# Mutations in a minibinder designed against HypA

The target is the hydrogenase maturation factor HypA from Cyanobacteriota.

Target sequence: MHELSLMEAVRDQALAAARAEGARRIAAISLRVGELSGVEVEALRFAFPVVMAGTIAAAAELRIDLEPAECHCAVCEAPFPAPDGCCDCPRCGTISRRLLRGRDLRLLALEVE

Starting binder sequence: VIVEKGPNYELEYDEDEDSYTFTVFDDEDNKREYRIIVPKGSKISVSPDASAEELIELARELLRNGAKIYIIFPELRIQ

Modelled complex:
């Protein structure tokens, strides 16, 4: 499952950062999931406890922030929301090919103790 | 909001959380931010000339003394 591999990458990054600071436990992990990332939030949630088991993140809370997709209209020279990946500019009707945000999966923060 | 600043740190009072937020910038490698929430009534005194290493060690001492520490990743893309 693609989300399992992604969660393993999150784990590796989180553990490395937490241990570098001498933390004994990770209490929370905050992710940002882009609307157009191709990442399924529920699959991340299912993978989380399995991937974190036996680590200092085993009891951590998973916090997920959804990032809406936005495109840039070159005609209007302005950003516009692209819900469901619909990059039709609502002002002029031009189809944008420039996605500003909403494609990524990011690790935002750790809460450590 | 009371703000104290140095080359490698910012200290702010967060009125909504009734706490101090201590942000330390690591200027040697990739930029990292540490946000430390310190309970009201805690005393934090930081030299304006404190180095990044001194500030990071302060953050670790706060961690050992039970502070919550948030490690912030401004640009960490997993995918």
């Amino acid at each position: 499952m693609h989300e399992l591999s992604l969660m393993e990458a999150v784990r590796d990054q989180a553990l490395a950062a937490a241990r570098a600071e001498g933390a004994r436990r990770i209490a929370a992990i905050s992710l940002r999931v882009g609307e157009l990332s191709g990442v399924e939030v529920e699959a991340l949630r299912f993978a989380f406890p399995v991937v974190m088991a036996g680590t200092i993140a085993a009891a951590a809370e998973l916090r997920i922030d959804l990032e809406p997709a936005e495109c840039h209209c070159a005609v209007c020279e302005a950003p516009f929301p692209a819900p469901d990946g619909c990059c039709d500019c609502p002002r002029c009707g031009t189809i944008s090919r420039r996605l500003l945000r909403g494609r990524d999966l990011r690790l935002l923060a750790l809460e450590v103790e | 909001v009371i703000v104290e600043k140095g080359p490698n740190y910012e200290l702010e009072y967060d009125e909504d959380e009734d706490s101090y937020t201590f942000t330390v910038f690591d200027d040697e490698d990739n930029k990292r931010e540490y946000r430390i929430i310190v309970p009201k009534g805690s005393k934090i005194s930081v030299s304006p000339d404190a180095s990044a290493e001194e500030l990071i060690e302060l953050a670790r001492e706060l961690l050992r003394n039970g502070a919550k520490i948030y490690i912030i990743f401004p640009e960490l893309r997993i995918q």

All structures and changes in binding described here are computed predictions, not measurements.

1. The binder mutation I71→G ranks worse than the starting sequence, which remains the working design. Neither version is placed reliably on the target, so contacts cannot explain the result. Glycine removes a branched side chain from the binder's fifth strand and may make that strand less stable.

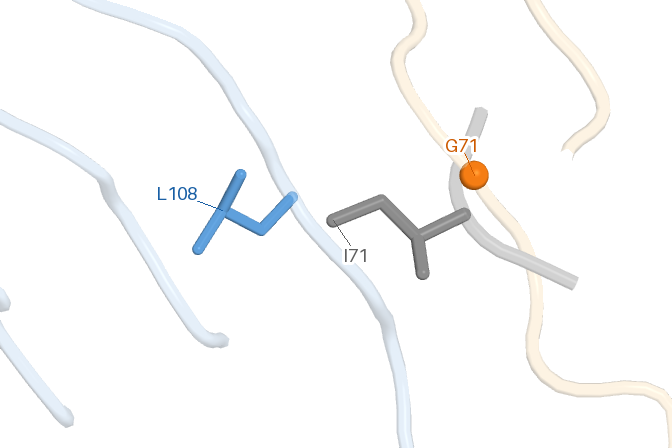
I71→G near target L108, with the old side chain in gray, the new residue in orange and the target in blue. These views use one predicted model apiece and draw its polar contacts as dashes; the discussion ignores those that don't recur across predictions.

2. With L63→A + I71→R + I78→R, predicted affinity is lower. The binding mode remains uncertain. Large nonpolar side chains disappear from the binder's helix, its fifth strand and the following loop, which may deprive it of a surface to bury, though the three effects cannot be separated.

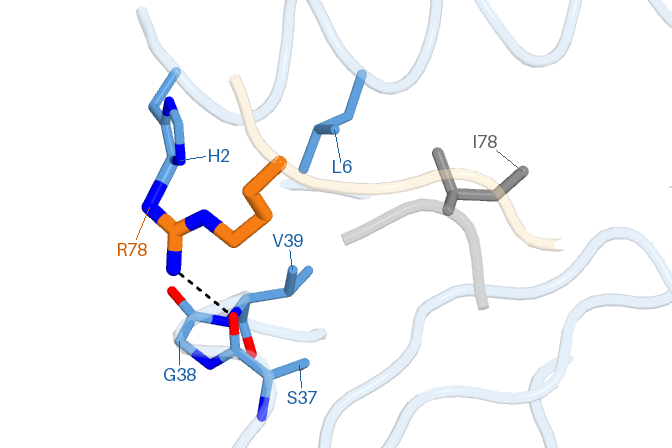
I78→R with target H2, L6, S37, G38 and V39.

3. I78→L ranks about level with the working design and is not kept. The variant does acquire a defined position, with the leucine against target V10, L105 and L107 and a main-chain hydrogen bond to L105. This nonpolar patch appears to accept leucine without rewarding the exchange.

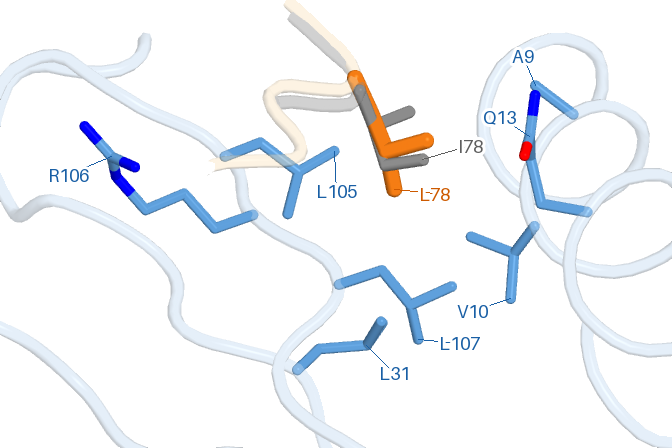
I78→L among target residues including V10, Q13, L105 and L107.

4. F73→I comes out behind in the prediction. There is no dependable interface to compare before or after, so it is only a conjecture that this loop position suits an aromatic ring better than a smaller, branched side chain.

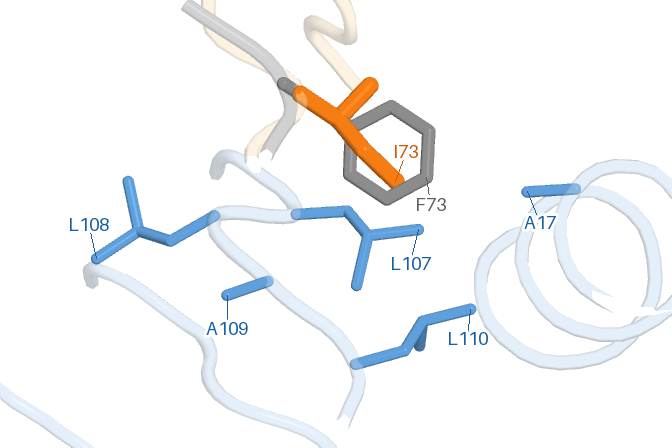
F73→I with target A17 and L107 to L110.

5. A67→F is predicted to bind more tightly and enters the working design. The binder now settles into a defined position, yet the new phenylalanine, just before the fifth strand, only grazes target V112. So little contact hardly explains the gain, and the ring may instead help organize the binder itself.

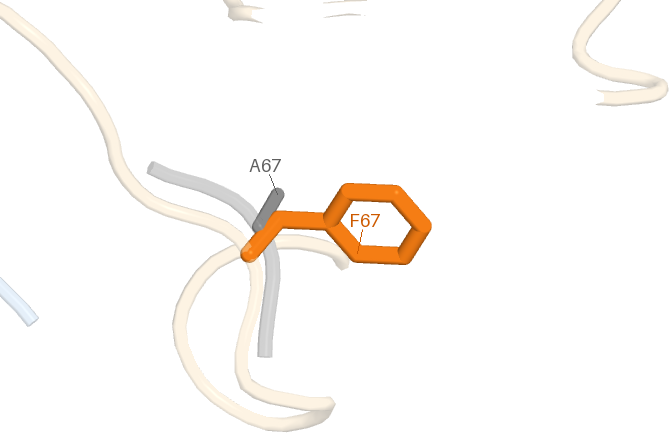
A67→F, with no target residue near enough to be drawn.

6. Y70→I + E75→N ranks better, and both mutations are carried forward. In the fifth strand, isoleucine still rests against target E111 but gives up the tyrosine's hydrogen bond to it. Loop position 75 only brushes target R106 in either form. Isoleucine's preference for strands may outweigh the lost bond, although this step isolates neither mutation.

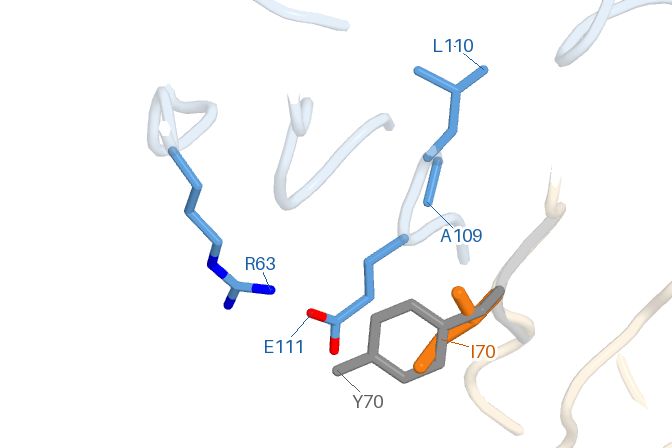
Y70→I with target R63, A109, L110 and E111.

7. F73→L lowers predicted affinity and is set aside. The phenylalanine lies against target A17, L107, L108, A109 and L110. Leucine keeps the main-chain hydrogen bond to target L108, but its packing shrinks to L107 and L110. Binder R77 and I78 gain contact with target R106 and A9, respectively, apparently too little to replace the ring's broad coverage.

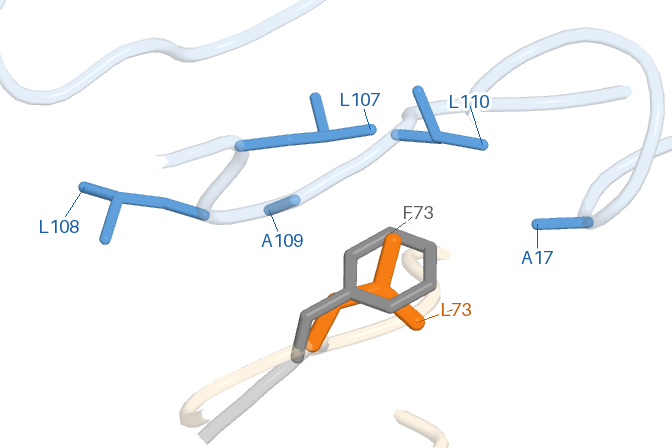
F73→L beside target A17 and L107 to L110.

8. A59→I + K68→R + F73→L comes out ahead in the prediction and becomes the working design. In the fifth strand, R68 keeps the lysine's salt bridge to target E111, lies against that residue and adds a bridge to target E113, despite the like charge of target R25 nearby. I59, in the helix, makes only marginal contact with target E21, while L73 again covers less than phenylalanine.

Elsewhere, binder R60 trades its salt bridge with target E21 for a hydrogen bond to the backbone of target A20, and binder R77 and I78 gain the contacts seen in step 7. Since F73→L alone ranks worse, its companions probably compensate, plausibly through arginine's reach to both glutamates.

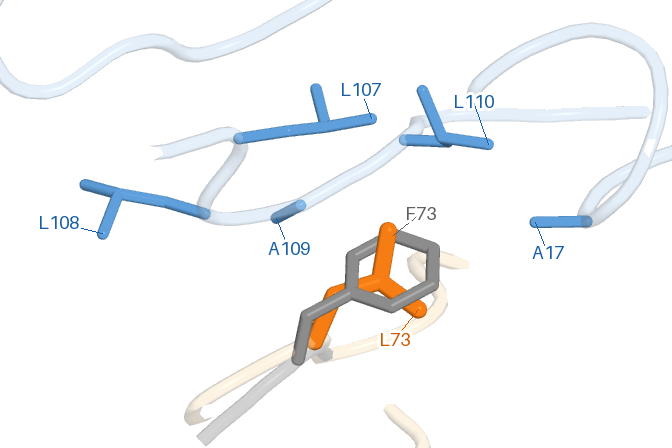
F73→L, one of this step's mutations, with target A17 and L107 to L110.

9. I37→V + I69→S + I70→S ranks far worse, and the binder loses its reliable placement. In the working design, I37 only skims target E111, I70 lies against it, and I69 forms a main-chain hydrogen bond with target V112. Serine could make that same bond, so a plausible inference is that two adjacent small, polar residues unsettle the strand that presents it. A contribution from V37 cannot be excluded.

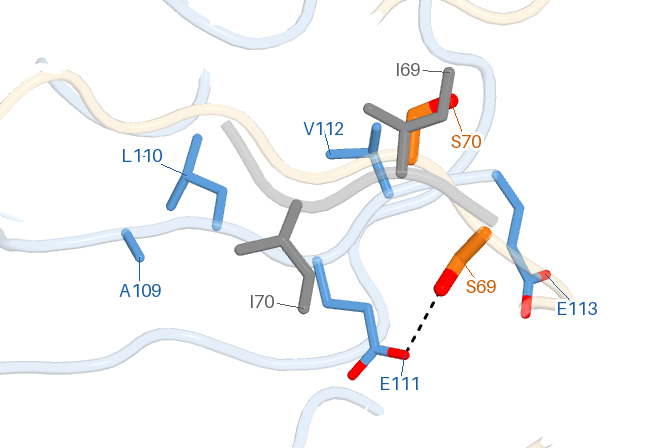
I69→S + I70→S with target A109 to E113.

10. S42→E + S45→E leaves predicted affinity essentially unchanged and is not adopted. Neither loop position has a lasting contact with the target before or after, so the added negative charges presumably find nothing there to attract or repel.

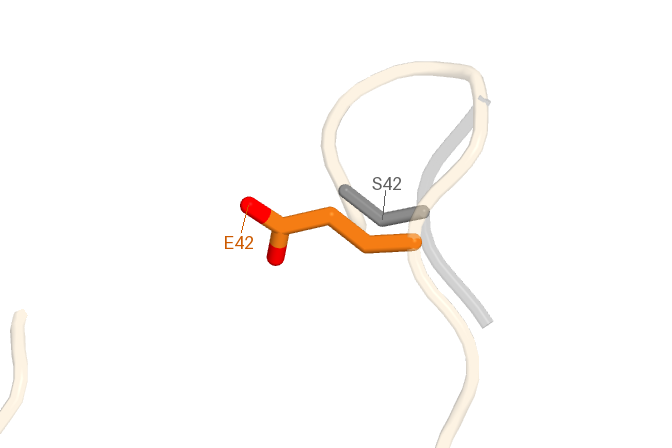
S42→E, with no target residue within drawing distance.

11. R60→L + I70→H is predicted to bind far more weakly, and no trustworthy arrangement of the complex remains. Leucine's side chain cannot supply the hydrogen bond from binder R60 to the backbone of target A20. Histidine puts a polar ring where isoleucine meets target E111. Either change, or both, could be responsible.

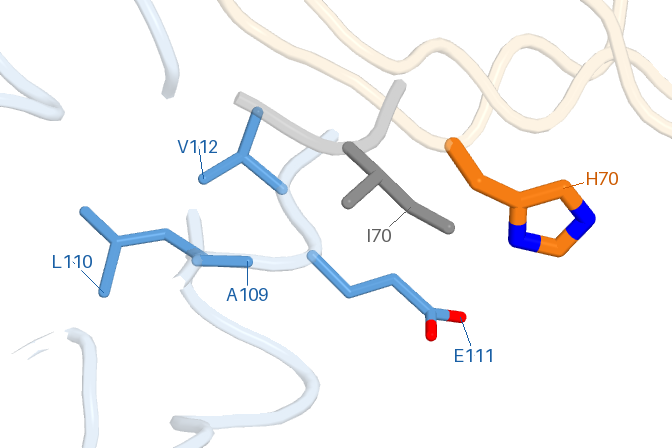
I70→H with target A109 to V112.

12. Predicted affinity is higher with V3→K + L58→K + I72→L, and all three are retained. Binder positions 3, in the first strand, and 58, in the helix, make no persistent contact with the target. Position 72 only brushes target L108 and A109 with either side chain. The contacts do not account for the improvement.

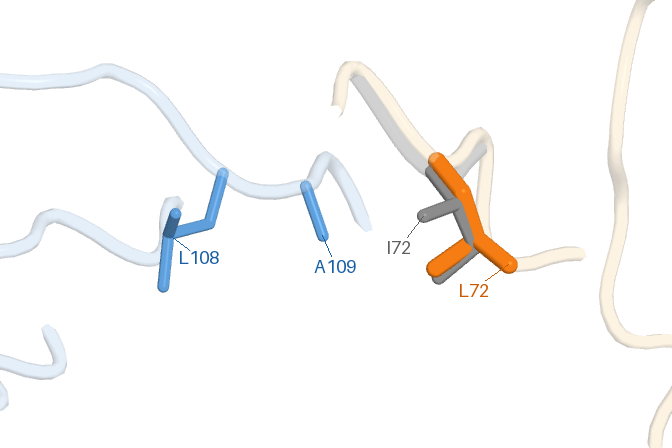
I72→L with target L108 and A109.

13. D26→E ranks better and joins the working design. This third-strand residue keeps its charge and grows by one methylene group, without engaging the target in either form. Binder R60 newly leans against target E21, so the benefit may be indirect.

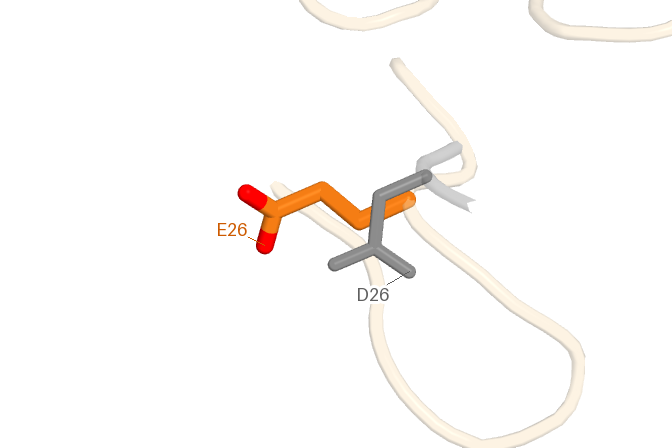
D26→E, with no target residue close enough to appear.

14. I70→Q falls behind the working design in the prediction. Glutamine maintains contact with target E111 and adds a hydrogen bond to it, while binder R60 loses its packing against target E21. As with the tyrosine of step 6, the version that makes this bond ranks lower. Together with the serine and histidine variants, this suggests that a nonpolar, strand-favoring residue matters more here than a polar partner for the glutamate.

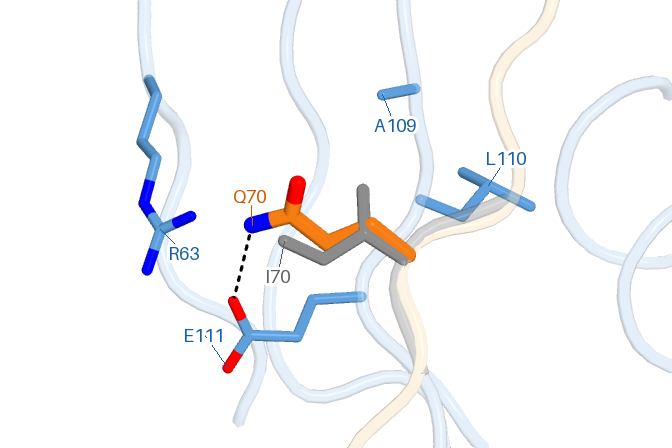
I70→Q with target R63, A109, L110 and E111.

15. With L63→Y + L73→F, predicted affinity is far lower. Phenylalanine recovers its broad contact, but in the helix tyrosine reaches only target E113, whereas leucine fits among target E21, A23, V112 and E113. Binder R60, R68 and I78 also lose packing against target E21, E111 and A9, respectively, although binder I69 gains packing with target V112 and binder N75 a hydrogen bond to target R106. Because phenylalanine ranks above leucine in step 7, Y63 is the likelier cause, perhaps being too bulky for its site.

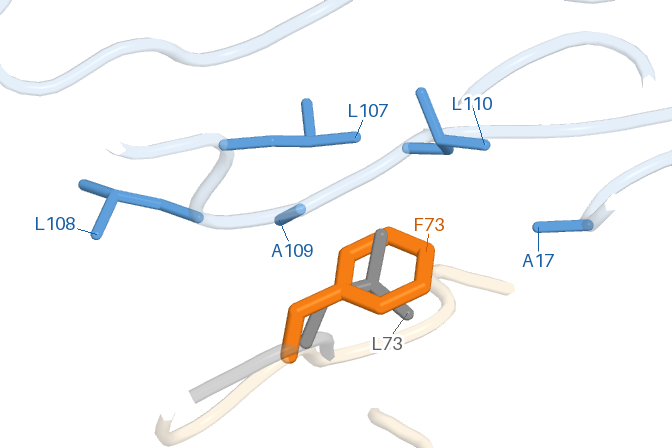
L73→F with target A17 and L107 to L110.

16. R32→Y + N75→Q + Q79→W is predicted to bind more weakly and is not kept. In the fourth strand, tyrosine forfeits the arginine's salt bridge to target E21, while position 75 stays at the fringe of target R106. At the binder's C-terminus, tryptophan lies against target L6, S37 and L105 and keeps the main-chain bond to L105, but loses the glutamine's hydrogen bonds to target H2 and the S37 backbone. The lost polar interactions may outweigh the added packing, though no single mutation can be blamed.

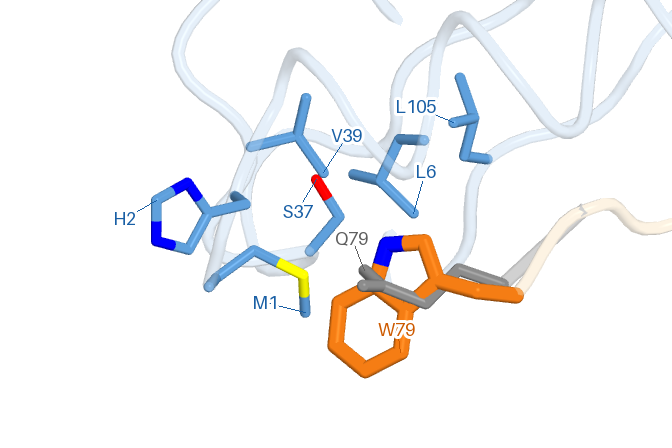
Q79→W among target residues including H2, L6, S37 and L105.

The best design overall is the working design from step 13, which ranks far better than the start and has a confidently predicted interface. It carries V3→K + D26→E + L58→K + A59→I + A67→F + K68→R + Y70→I + I72→L + F73→L + E75→N.

Final binder sequence: VIKEKGPNYELEYDEDEDSYTFTVFEDEDNKREYRIIVPKGSKISVSPDASAEELIEKIRELLRNGFRIIILLPNLRIQ

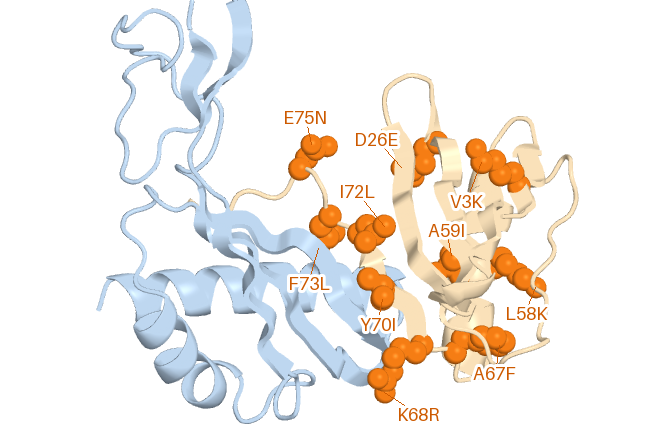
The final complex, with the target in pale blue, the binder in pale orange and the side chains that differ from the start as orange spheres.

Against HypA, the predictions favor a binder whose fifth strand and following loop run along the target strand from L105 to V112, held by main-chain hydrogen bonds from binder positions 69, 71, 73, 76, 78 and 79. The favored side chains are largely nonpolar, with isoleucines at 69 to 71 and with L73, L76 and I78 gathered around target L107. Position 78 appears to accept leucine too. At 73, phenylalanine ranks above leucine and isoleucine in single mutations, even though the best design carries leucine.

Around this core, the predictions favor leucine at binder position 63 and polar side chains with specific partners. Binder R68 bridges target E111 and E113, binder R32, Y34 and R60 converge on target A20 and E21, and binder Q79 hydrogen-bonds to target H2 and S37. Support for these choices comes from combined mutations or from modelled contacts alone. Phenylalanine at 67 and glutamate at 26 each improve the ranking with little or no direct contact.

The predictions disfavor glycine or polar residues at binder positions 69 to 71, even when a hydrogen bond is gained. Less certainly, they also disfavor an aromatic ring at 63 and the exchange of R32, R60 or Q79 for more hydrophobic residues.